A loop leucine, with both its side chain and its backbone within reach of a binder, marked the site examined on a SPOR domain-containing protein from Desulfovibrionales. The binder was a nanobody of 124 residues. All structures and effects described here were computed rather than measured, and may not reflect real binding.

Target sequence: MHEKEAAGPGWWVLAQGGVLDESDFTAREAAREALLERVRRAGILVGENVWVWDLSGRAQLVLTTLPTLERARKLAQRLREKGLAIVVRREMPEGPTRR

Starting nanobody, numbered sequentially along its chain: EVQLVESGGGLVQPGGSLRLSCAASGRIYSFGAMGWYRQAPGKGRELVAGITLLLEETGYADSVKGRFTISRDNAKNTLYLQMNSLRPEDTAVYYCAFARRLFDISRPENYDYWGQGTLVTVSS

A model of the two together, with the target as the first chain:
């Protein structure tokens, strides 16, 4: 086995959920909980909940980080087959949810 | 936490076969990996074979390619190592290990959980 931890940023595999209402903390919590439930129903267990917030305004959970785009895309295809909406993107310093 | 229990080691003649098992229990993280390491007396641990949990991608040390096969029974959370065409240099304690994340899993320090080991002796 020759997988190696990449130096610097990797590729996020994100589960994407519904739009976050920036003006309503309770509604944002509900959107994130709904996404967590979808992830659990797909049979996926993650270690920690790491949220990404970007200009899409959607709930986005980091499922894992991979060192190459090719591996991230392969995993994304498998996860989409399990019914999850998946976004692959370069890991960014913006990380956790702001609200 | 993950617990790992190995079994299936023993004494075998050169050219023989053994199948190692590792029962995993606890929180089996979906994006992790499992691996077999071995350690001969007076030597460091070396990776033998590994498998990623979700995609089931396998990798092997060059010294065992074509002779050993790693596999997993997802329903039982059990990892296997089928060892064929065994040689005296395969003699070692074999360890099952679990990494929670797919970082550099060729390095033993990246594995979070380890089993107790099972001895394989290949001798005439």
């Amino acid at each position: 086995m020759h997988e190696k931890e990449a130096a610097g940023p990797g590729w996020w595999v994100l589960a994407q959920g519904g739009v976050l209402d920036e003006s309503d903390f309770t509604a944002r919590e509900a959107a994130r909980e709904a996404l967590l439930e979808r992830v659990r129903r797909a049979g996926i267990l993650v270690g920690e909940n790491v949220w990404v917030w970007d200009l899409s305004g959607r709930a986005q959970l980091v499922l894992t980080t991979l060192p190459t785009l090719e591996r991230a895309r392969k995993l994304a295809q498998r996860l989409r087959e399990k019914g999850l909406a998946i976004v692959v993107r370069r890991e960014m310093p913006e990380g956790p949810t702001r609200r | 936490e993950v617990q790992l229990v190995e079994s299936g080691g023993g004494l075998v003649q050169p050219g023989g076969s053994l199948r190692l098992s590792c029962a995993a229990s606890g929180r089996i993280y979906s994006f992790g990996a499992m691996g077999w390491y071995r350690q001969a007396p007076g030597k460091g641990r070396e990776l033998v074979a590994g498998i990623t949990l979700l995609l089931e991608e396998t990798g092997y040390a060059d010294s065992v390619k074509g002779r050993f096969t790693i596999s997993r029974d997802n329903a039982k959370n059990t990892l296997y190592l089928q060892m064929n065409s065994l040689r005296p240099e395969d003699t070692a304690v074999y360890y099952c290990a679990f990494a929670r994340r797919l970082f550099d899993i060729s390095r033993p320090e990246n594995y979070d959980y380890w089993g107790q080991g099972t001895l394989v002796t290949v001798s005439s």

That leucine was the target's Leu45. In the starting model, binder CDR1 residues Arg27 and Tyr29 lay against it, while Ser30 hydrogen-bonded to its backbone. Binder Phe31 occupied a hydrophobic patch formed by the target's Ile44, Val46, Leu63, Thr64, Leu75 and Leu79. In CDR2, Leu54 and Leu55 rested on a target helix, and Glu57 formed salt bridges with that helix's Arg71 and Lys74. Leu102 of CDR3 met target Leu66. Each variant was built on and compared with the working design, the best obtained up to that point.

The swaps L55M and F103W were evaluated together, and the resulting variant was predicted to bind more tightly than the starting design. In CDR3, Phe103 had only grazed target Glu3, whereas Trp103 lay against the target's Thr65, Leu66 and Pro67. Met55 kept the leucine's contacts with target Leu75 and Arg78 but not Lys74. The broad indole offered a plausible explanation, although the pairing did not separate the swaps. Both entered the working design.

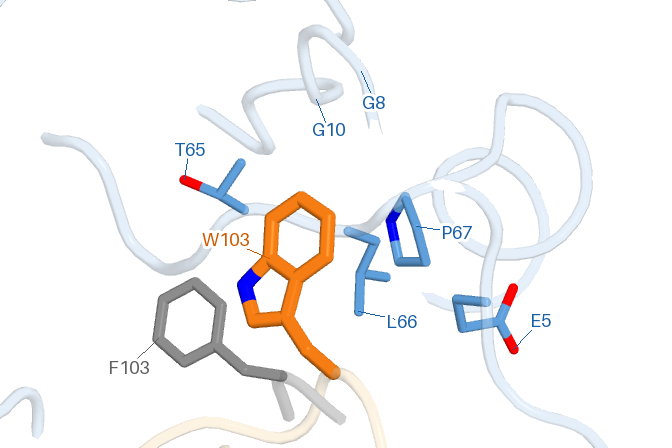
F103W near target Thr65, Leu66 and Pro67, with the old side chain in gray, the new one in orange and target residues in blue. The close-ups each come from a single predicted structure, whose polar contacts are dashed; the description keeps to bonds found in a majority of the models.

In the modelled complex, the variant carrying S30V and G59W bound less favorably than the working design. It could not be placed reliably on the target. Valine lacked the hydroxyl that Ser30 had offered to the backbone of target Leu45, and tryptophan added bulk at a CDR2 glycine that had only brushed target Met1. Either could have been responsible, and neither was kept.

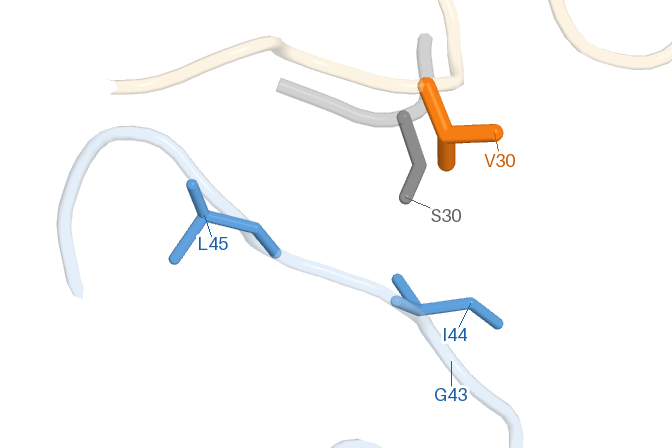
S30V beside target Gly43, Ile44 and Leu45.

With Y29F and S30A installed, the nanobody was expected to be a far inferior binder. No dependable binding arrangement emerged. Each swap removed a CDR1 hydroxyl, one from the ring lying along target Leu45, Val46 and Gly47, the other from the serine bonded to that loop. Their separate costs were unresolved, and both were dropped.

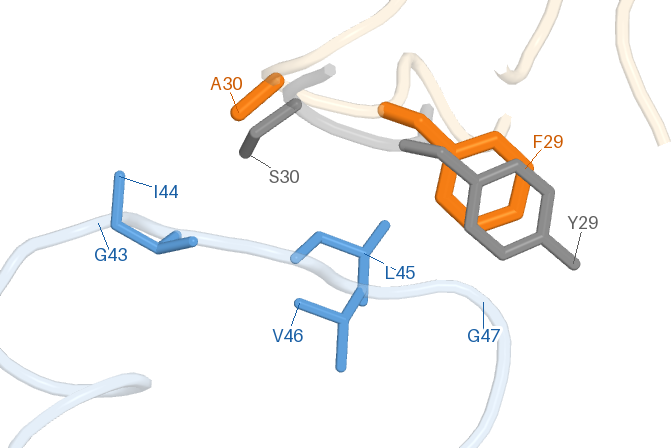
Y29F and S30A along the target loop from Gly43 to Gly47.

L54F appeared to improve predicted binding. Leu54 had contacted the target's helical Leu75 and Leu79, and Phe54 retained these while also reaching Lys82. The larger ring probably covered more of the helix's nonpolar surface, including the hydrocarbon stem of the lysine. Phe54 joined the working design.

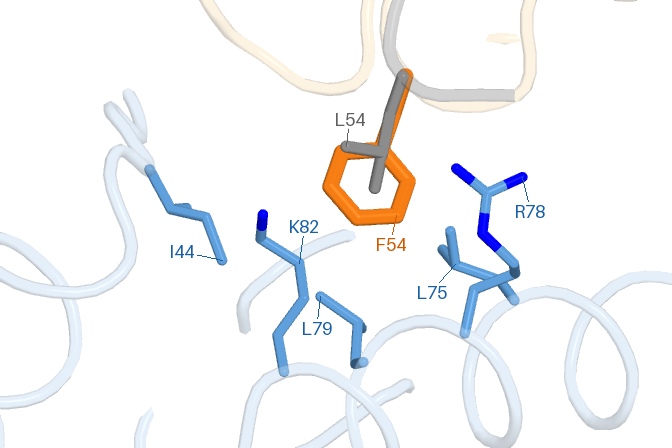
L54F beside target Leu75, Arg78, Leu79 and Lys82.

The pair F54L and W103M yielded a variant predicted to bind more loosely. Leu54 gave up target Lys82, though its backbone hydrogen-bonded to Arg78. Met103 still touched target Leu66 and Pro67, but lost the tryptophan's contacts with Gly10 and Thr65, including a hydrogen bond to the Thr65 backbone. Both smaller side chains thus covered less of the target, and the aromatic residues were retained.

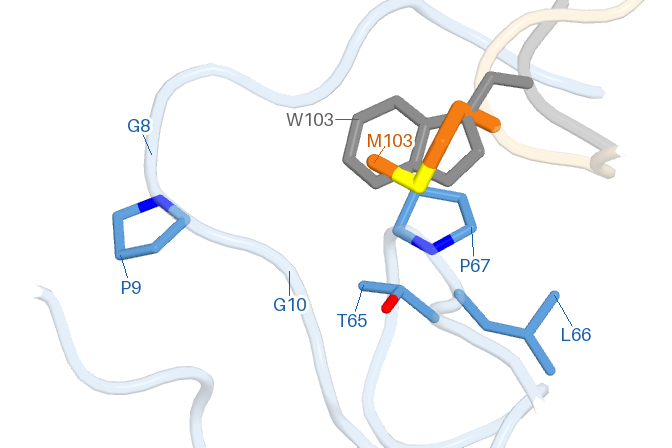
W103M near target Gly10, Thr65, Leu66 and Pro67.

In the computed complex, the S30T variant bound about as favorably as the working design. Like serine, Thr30 rested on target Ile44 and bonded to the Leu45 backbone through both its main chain and its side chain. Elsewhere, binder Leu102 moved from target Leu66 to Arg71, and binder Arg27 lost a hydrogen bond to the backbone of target Val46. The extra methyl seemed to be tolerated, but the swap was not adopted here.

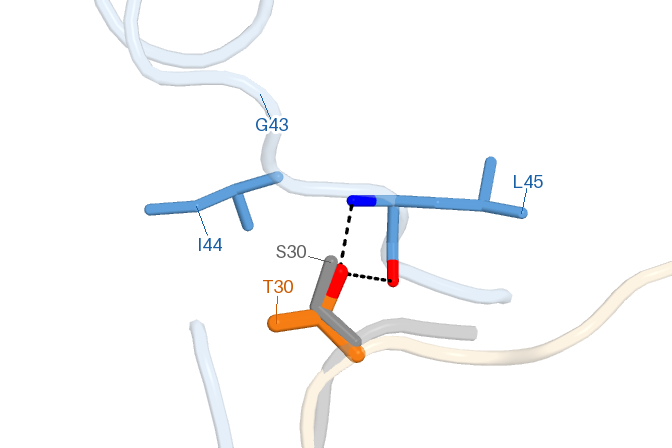
S30T beside target Gly43, Ile44 and Leu45.

With F31W and E57W in place, the variant was expected to prove a much poorer binder. Trp31 gained a hydrogen bond to the backbone of target Leu63 but lost Val46, while Trp57 traded the salt bridge with target Lys74 for contact with Arg71. The nanobody shifted, and CDR3 lost contacts as well. Crowding in the hydrophobic patch, loss of the charge pair, or both may have been responsible. The pair was discarded.

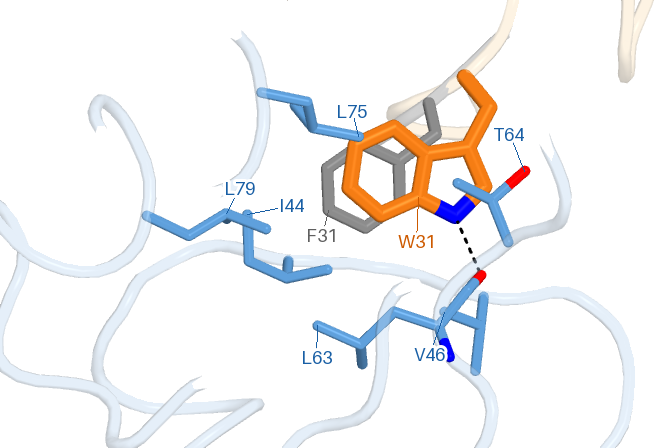
F31W among target Ile44, Val46, Leu63, Thr64, Leu75 and Leu79.

F31L and F54V together appeared to impair predicted binding severely. The model settled on no reliable placement. Both original rings had rested on target Leu75 and Leu79, so the smaller aliphatic side chains may have left this shared surface poorly covered. The phenylalanines stayed.

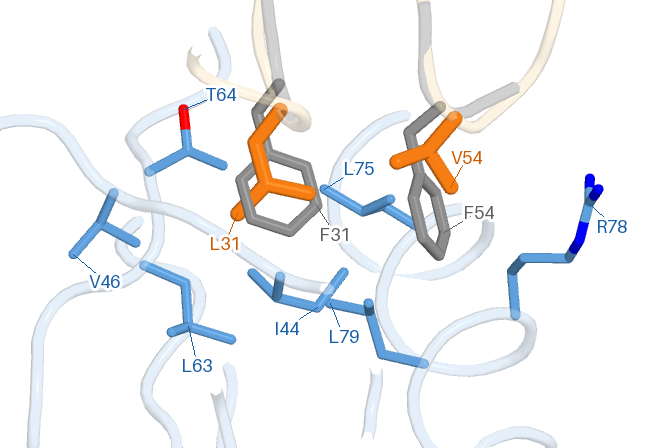
F31L and F54V around target Ile44, Val46, Leu63, Leu75 and Leu79.

When S30T was evaluated with N110D, the resulting variant was predicted to be a tighter binder. Thr30 again preserved the serine's bonds to target Leu45, and binder Leu102 left target Leu66. Neither asparagine nor aspartate at CDR3 position 110 made a persistent contact. Because S30T alone had been neutral, the gain pointed to N110D or to the combination, but the contacts did not explain it. Both swaps were carried into the working design.

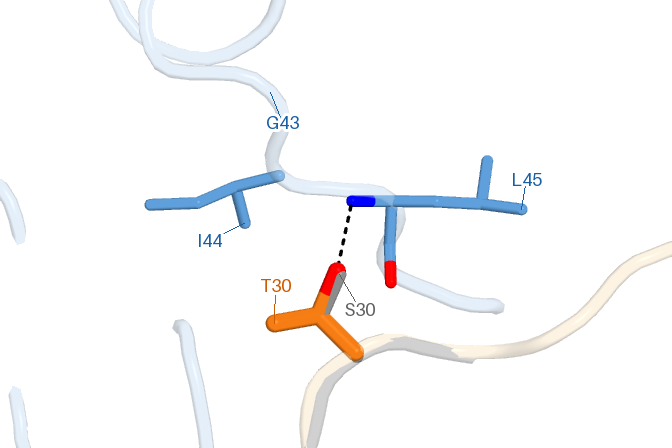
S30T next to target Gly43, Ile44 and Leu45.

In the modelled complex, the T30V variant bound far less favorably. Valine still touched target Ile44, but all hydrogen bonding from this position to Leu45 disappeared, including that between the main chains. Binder Phe31 also lost target Val46, and binder Trp103 lost target Gly10. Since valine is nearly threonine's shape with a methyl in place of the hydroxyl, this single swap implicated the hydroxyl in anchoring CDR1. Thr30 was retained.

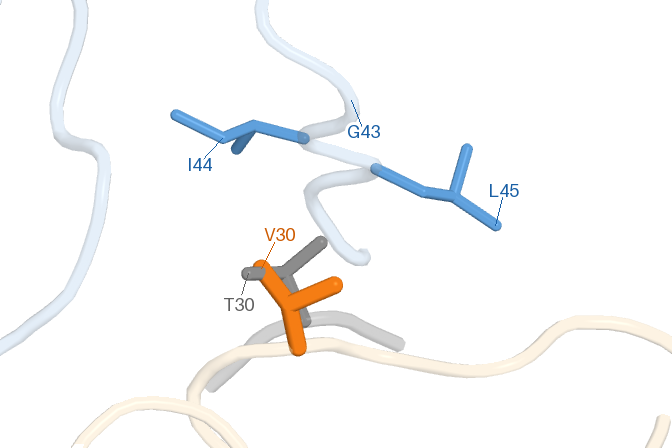
T30V beside target Gly43, Ile44 and Leu45.

With F54K and R107K installed, the nanobody was expected to be markedly inferior. Its position on the target was left undetermined. Lysine at 54 would have brought positive charge to target Leu75 and Leu79, close to the like-charged Arg78 and Lys82. That seemed the likelier cause, as binder Arg107 had no lasting contact, but the swaps were not separated. Neither was kept.

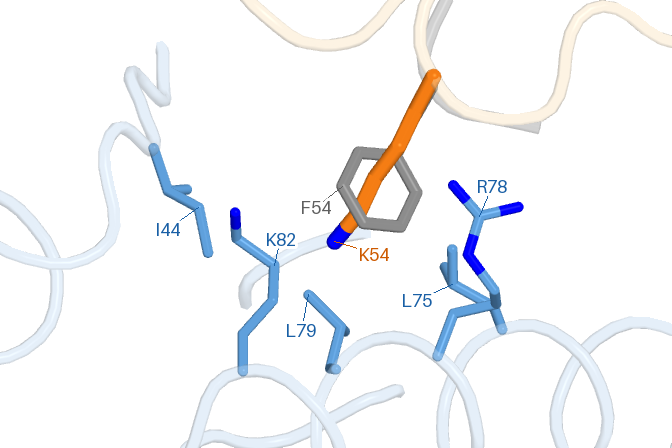
F54K near target Leu75, Arg78, Leu79 and Lys82, with the variant laid onto the earlier design's pose.

W103F appeared to weaken predicted binding. Phe103 touched the same target residues as the tryptophan: Gly10, Thr65, Leu66 and Pro67. Farther away, the backbone of binder Phe54 lost a hydrogen bond to target Arg78, and binder Glu57 switched from target Lys74 to Arg71. The local contacts did not account for the decline, although the larger indole may have covered the surface more fully. Trp103 remained.

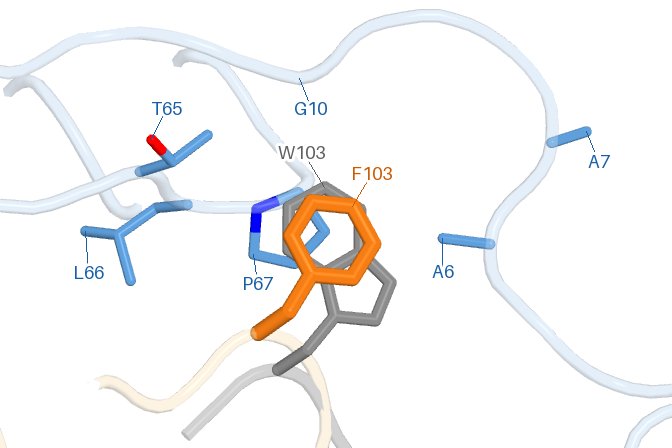
W103F near target Gly10, Thr65, Leu66 and Pro67.

The combination of Y29K and F54I gave a variant predicted to bind far more loosely. No trustworthy complex was obtained. A flexible, charged lysine had replaced the ring along target Leu45 to Gly47, and a shorter, branched isoleucine had replaced the ring on the target helix. Lost aromatic coverage at either site could have contributed, and both swaps were set aside.

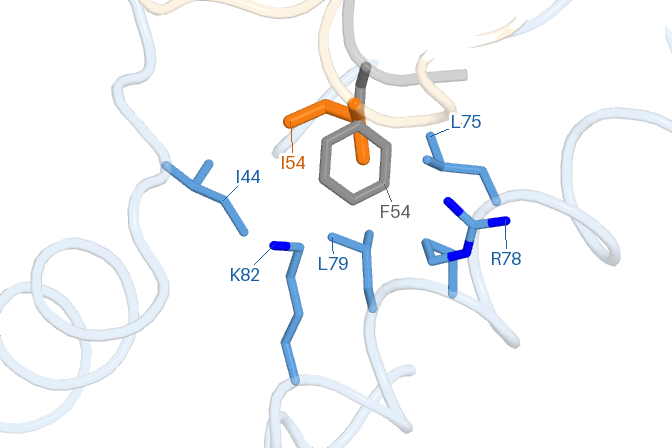
F54I beside target Leu75, Arg78, Leu79 and Lys82.

In the computed complex, the variant with M55Q and W103Y bound less favorably. Met55 had rested on target Lys74, Leu75 and Arg78, whereas the polar Gln55 only skimmed Leu66, Leu75 and Arg78. Tyr103 kept just a faint contact with target Thr65, and the salt bridge from binder Glu57 was lost. Both positions seemed to sit less snugly, and the working design was unchanged.

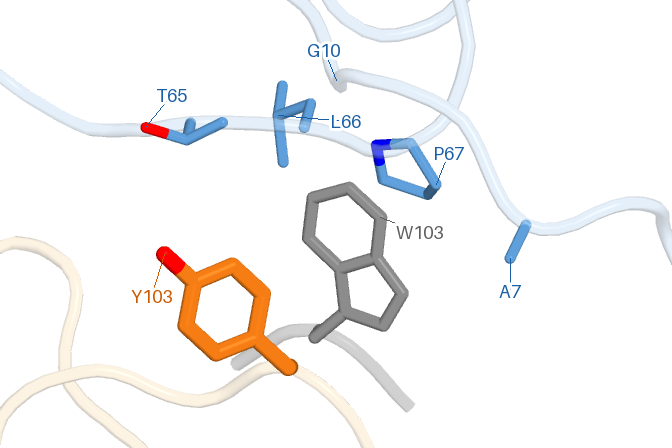
W103Y near target Ala7, Gly10, Thr65, Leu66 and Pro67.

Carrying E57K and W103Y, the variant was expected to prove an inferior binder. Charge reversal removed the salt bridge with target Lys74 and left Lys57 without a stable partner, as might be anticipated beside a basic helix. Tyr103 here lay on target Thr65, Leu66 and Pro67, and its backbone bonded to Arg71, but it missed Gly10. The cost could not be assigned to one swap, and neither was adopted.

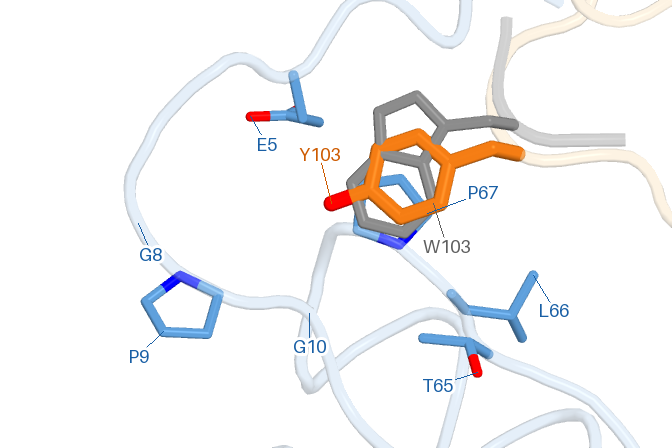
W103Y beside target Gly10, Thr65, Leu66 and Pro67.

T30E appeared to reduce predicted binding sharply. Glu30 made only glancing contact with target Gly43, Ile44 and Leu45, and the hydrogen bonds to Leu45 were gone. As with valine, binder Phe31 and Trp103 also lost contacts. Polarity alone was evidently insufficient, perhaps because the longer carboxylate side chain could not donate a hydrogen bond as a hydroxyl does. Thr30 stayed.

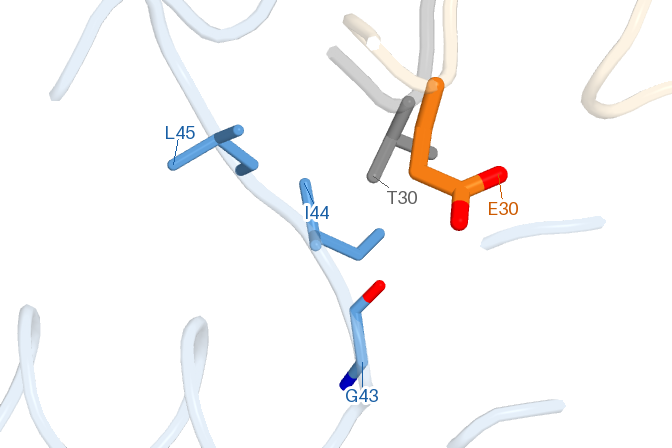
T30E beside target Gly43, Ile44 and Leu45.

F54Q and R101W were evaluated together, and the resulting variant was predicted to be a much looser binder. It found no well-defined place on the target. Glutamine put a polar amide where the ring had covered target Leu75 and Leu79, while tryptophan introduced a rigid ring where binder Arg101 had lightly touched target Glu48, Val62, Thr64 and Thr65. Either might have disturbed the fit, and both were rejected.

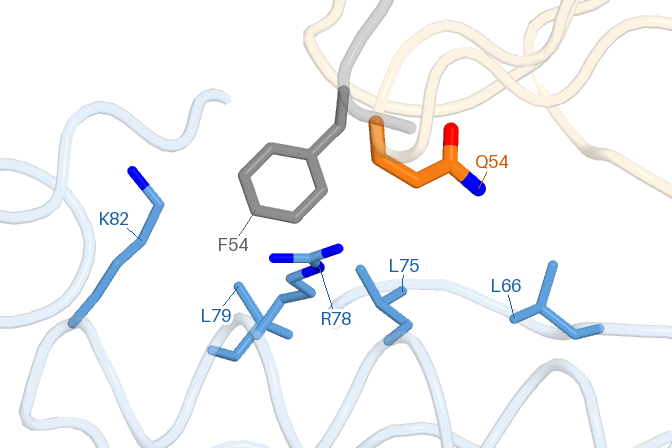
F54Q near target Leu66, Leu75, Arg78, Leu79 and Lys82.

In the modelled complex, the variant bearing F54L and D104S bound less favorably. Leu54 held target Leu75 and Arg78 but no longer reached Leu79 or Lys82. Binder Asp104 had lacked a regular partner, and Ser104 merely grazed target Glu3. The decline agreed with the earlier single-swap preference for phenylalanine over leucine, though D104S may have contributed. Neither swap was carried forward.

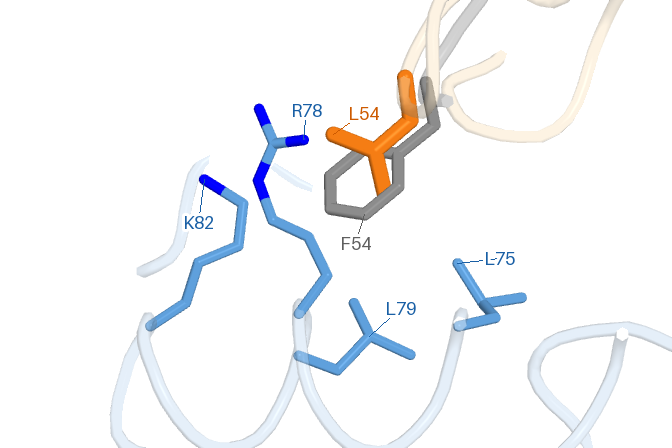
F54L beside target Leu75, Arg78, Leu79 and Lys82.

With I28V and F54Y installed, the nanobody was expected to be a poorer binder. Val28 met target Leu45 more closely than isoleucine had, but binder Arg27 lost that residue and binder Tyr29 lost target Val46. Tyr54 kept target Leu75, Arg78 and Leu79 while losing Lys82 and the backbone hydrogen bond to Arg78. The added hydroxyl or the altered CDR1 contacts could have been at fault, and the pair was not retained.

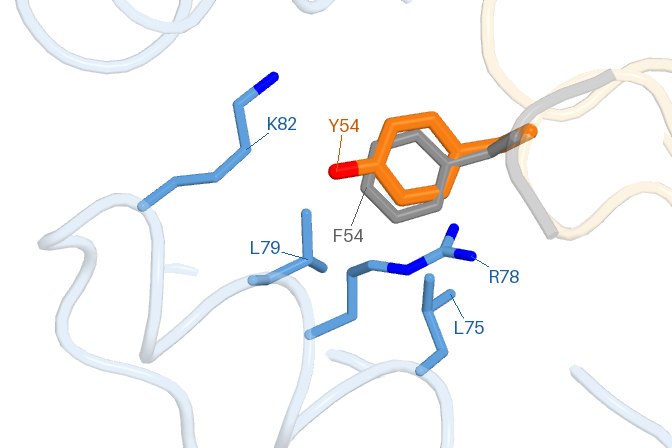
F54Y beside target Leu75, Arg78, Leu79 and Lys82.

The best design overall carried S30T, L54F, L55M, F103W and N110D. It was predicted to bind far better than the starting nanobody, and its interface was modelled with moderate confidence.

Final sequence: EVQLVESGGGLVQPGGSLRLSCAASGRIYTFGAMGWYRQAPGKGRELVAGITLFMEETGYADSVKGRFTISRDNAKNTLYLQMNSLRPEDTAVYYCAFARRLWDISRPEDYDYWGQGTLVTVSS

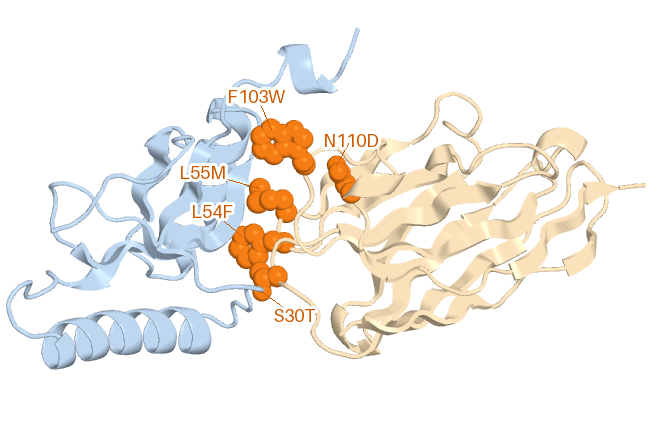
The whole final complex, with the target in pale blue, the binder in pale orange and the side chains that differ from the start as orange spheres.

Taken together, the predictions favored a binder that hydrogen-bonded to the backbone of target Leu45 and covered the neighboring nonpolar surfaces with aromatic rings. Binder position 30 called for a small hydroxyl side chain, serine or threonine. Single swaps supported phenylalanine over leucine at binder position 54, against the helix from target Leu75 to Lys82, and tryptophan over phenylalanine at 103, against target Thr65 to Pro67. Support was less direct for Tyr29 along the target loop, Phe31 in the hydrophobic patch, a nonpolar residue at 55 and Glu57 opposite target Lys74, since these were changed only in pairs. Asp110 accompanied a predicted gain without a steady contact.

The clearest changes to avoid were removing the hydroxyl at binder position 30 and shrinking the rings at 54 or 103. On the evidence of paired swaps, the predictions also disfavored resizing Phe31, placing polar or charged residues on the helix leucines, and giving up the negative charge that faced the target's basic helix.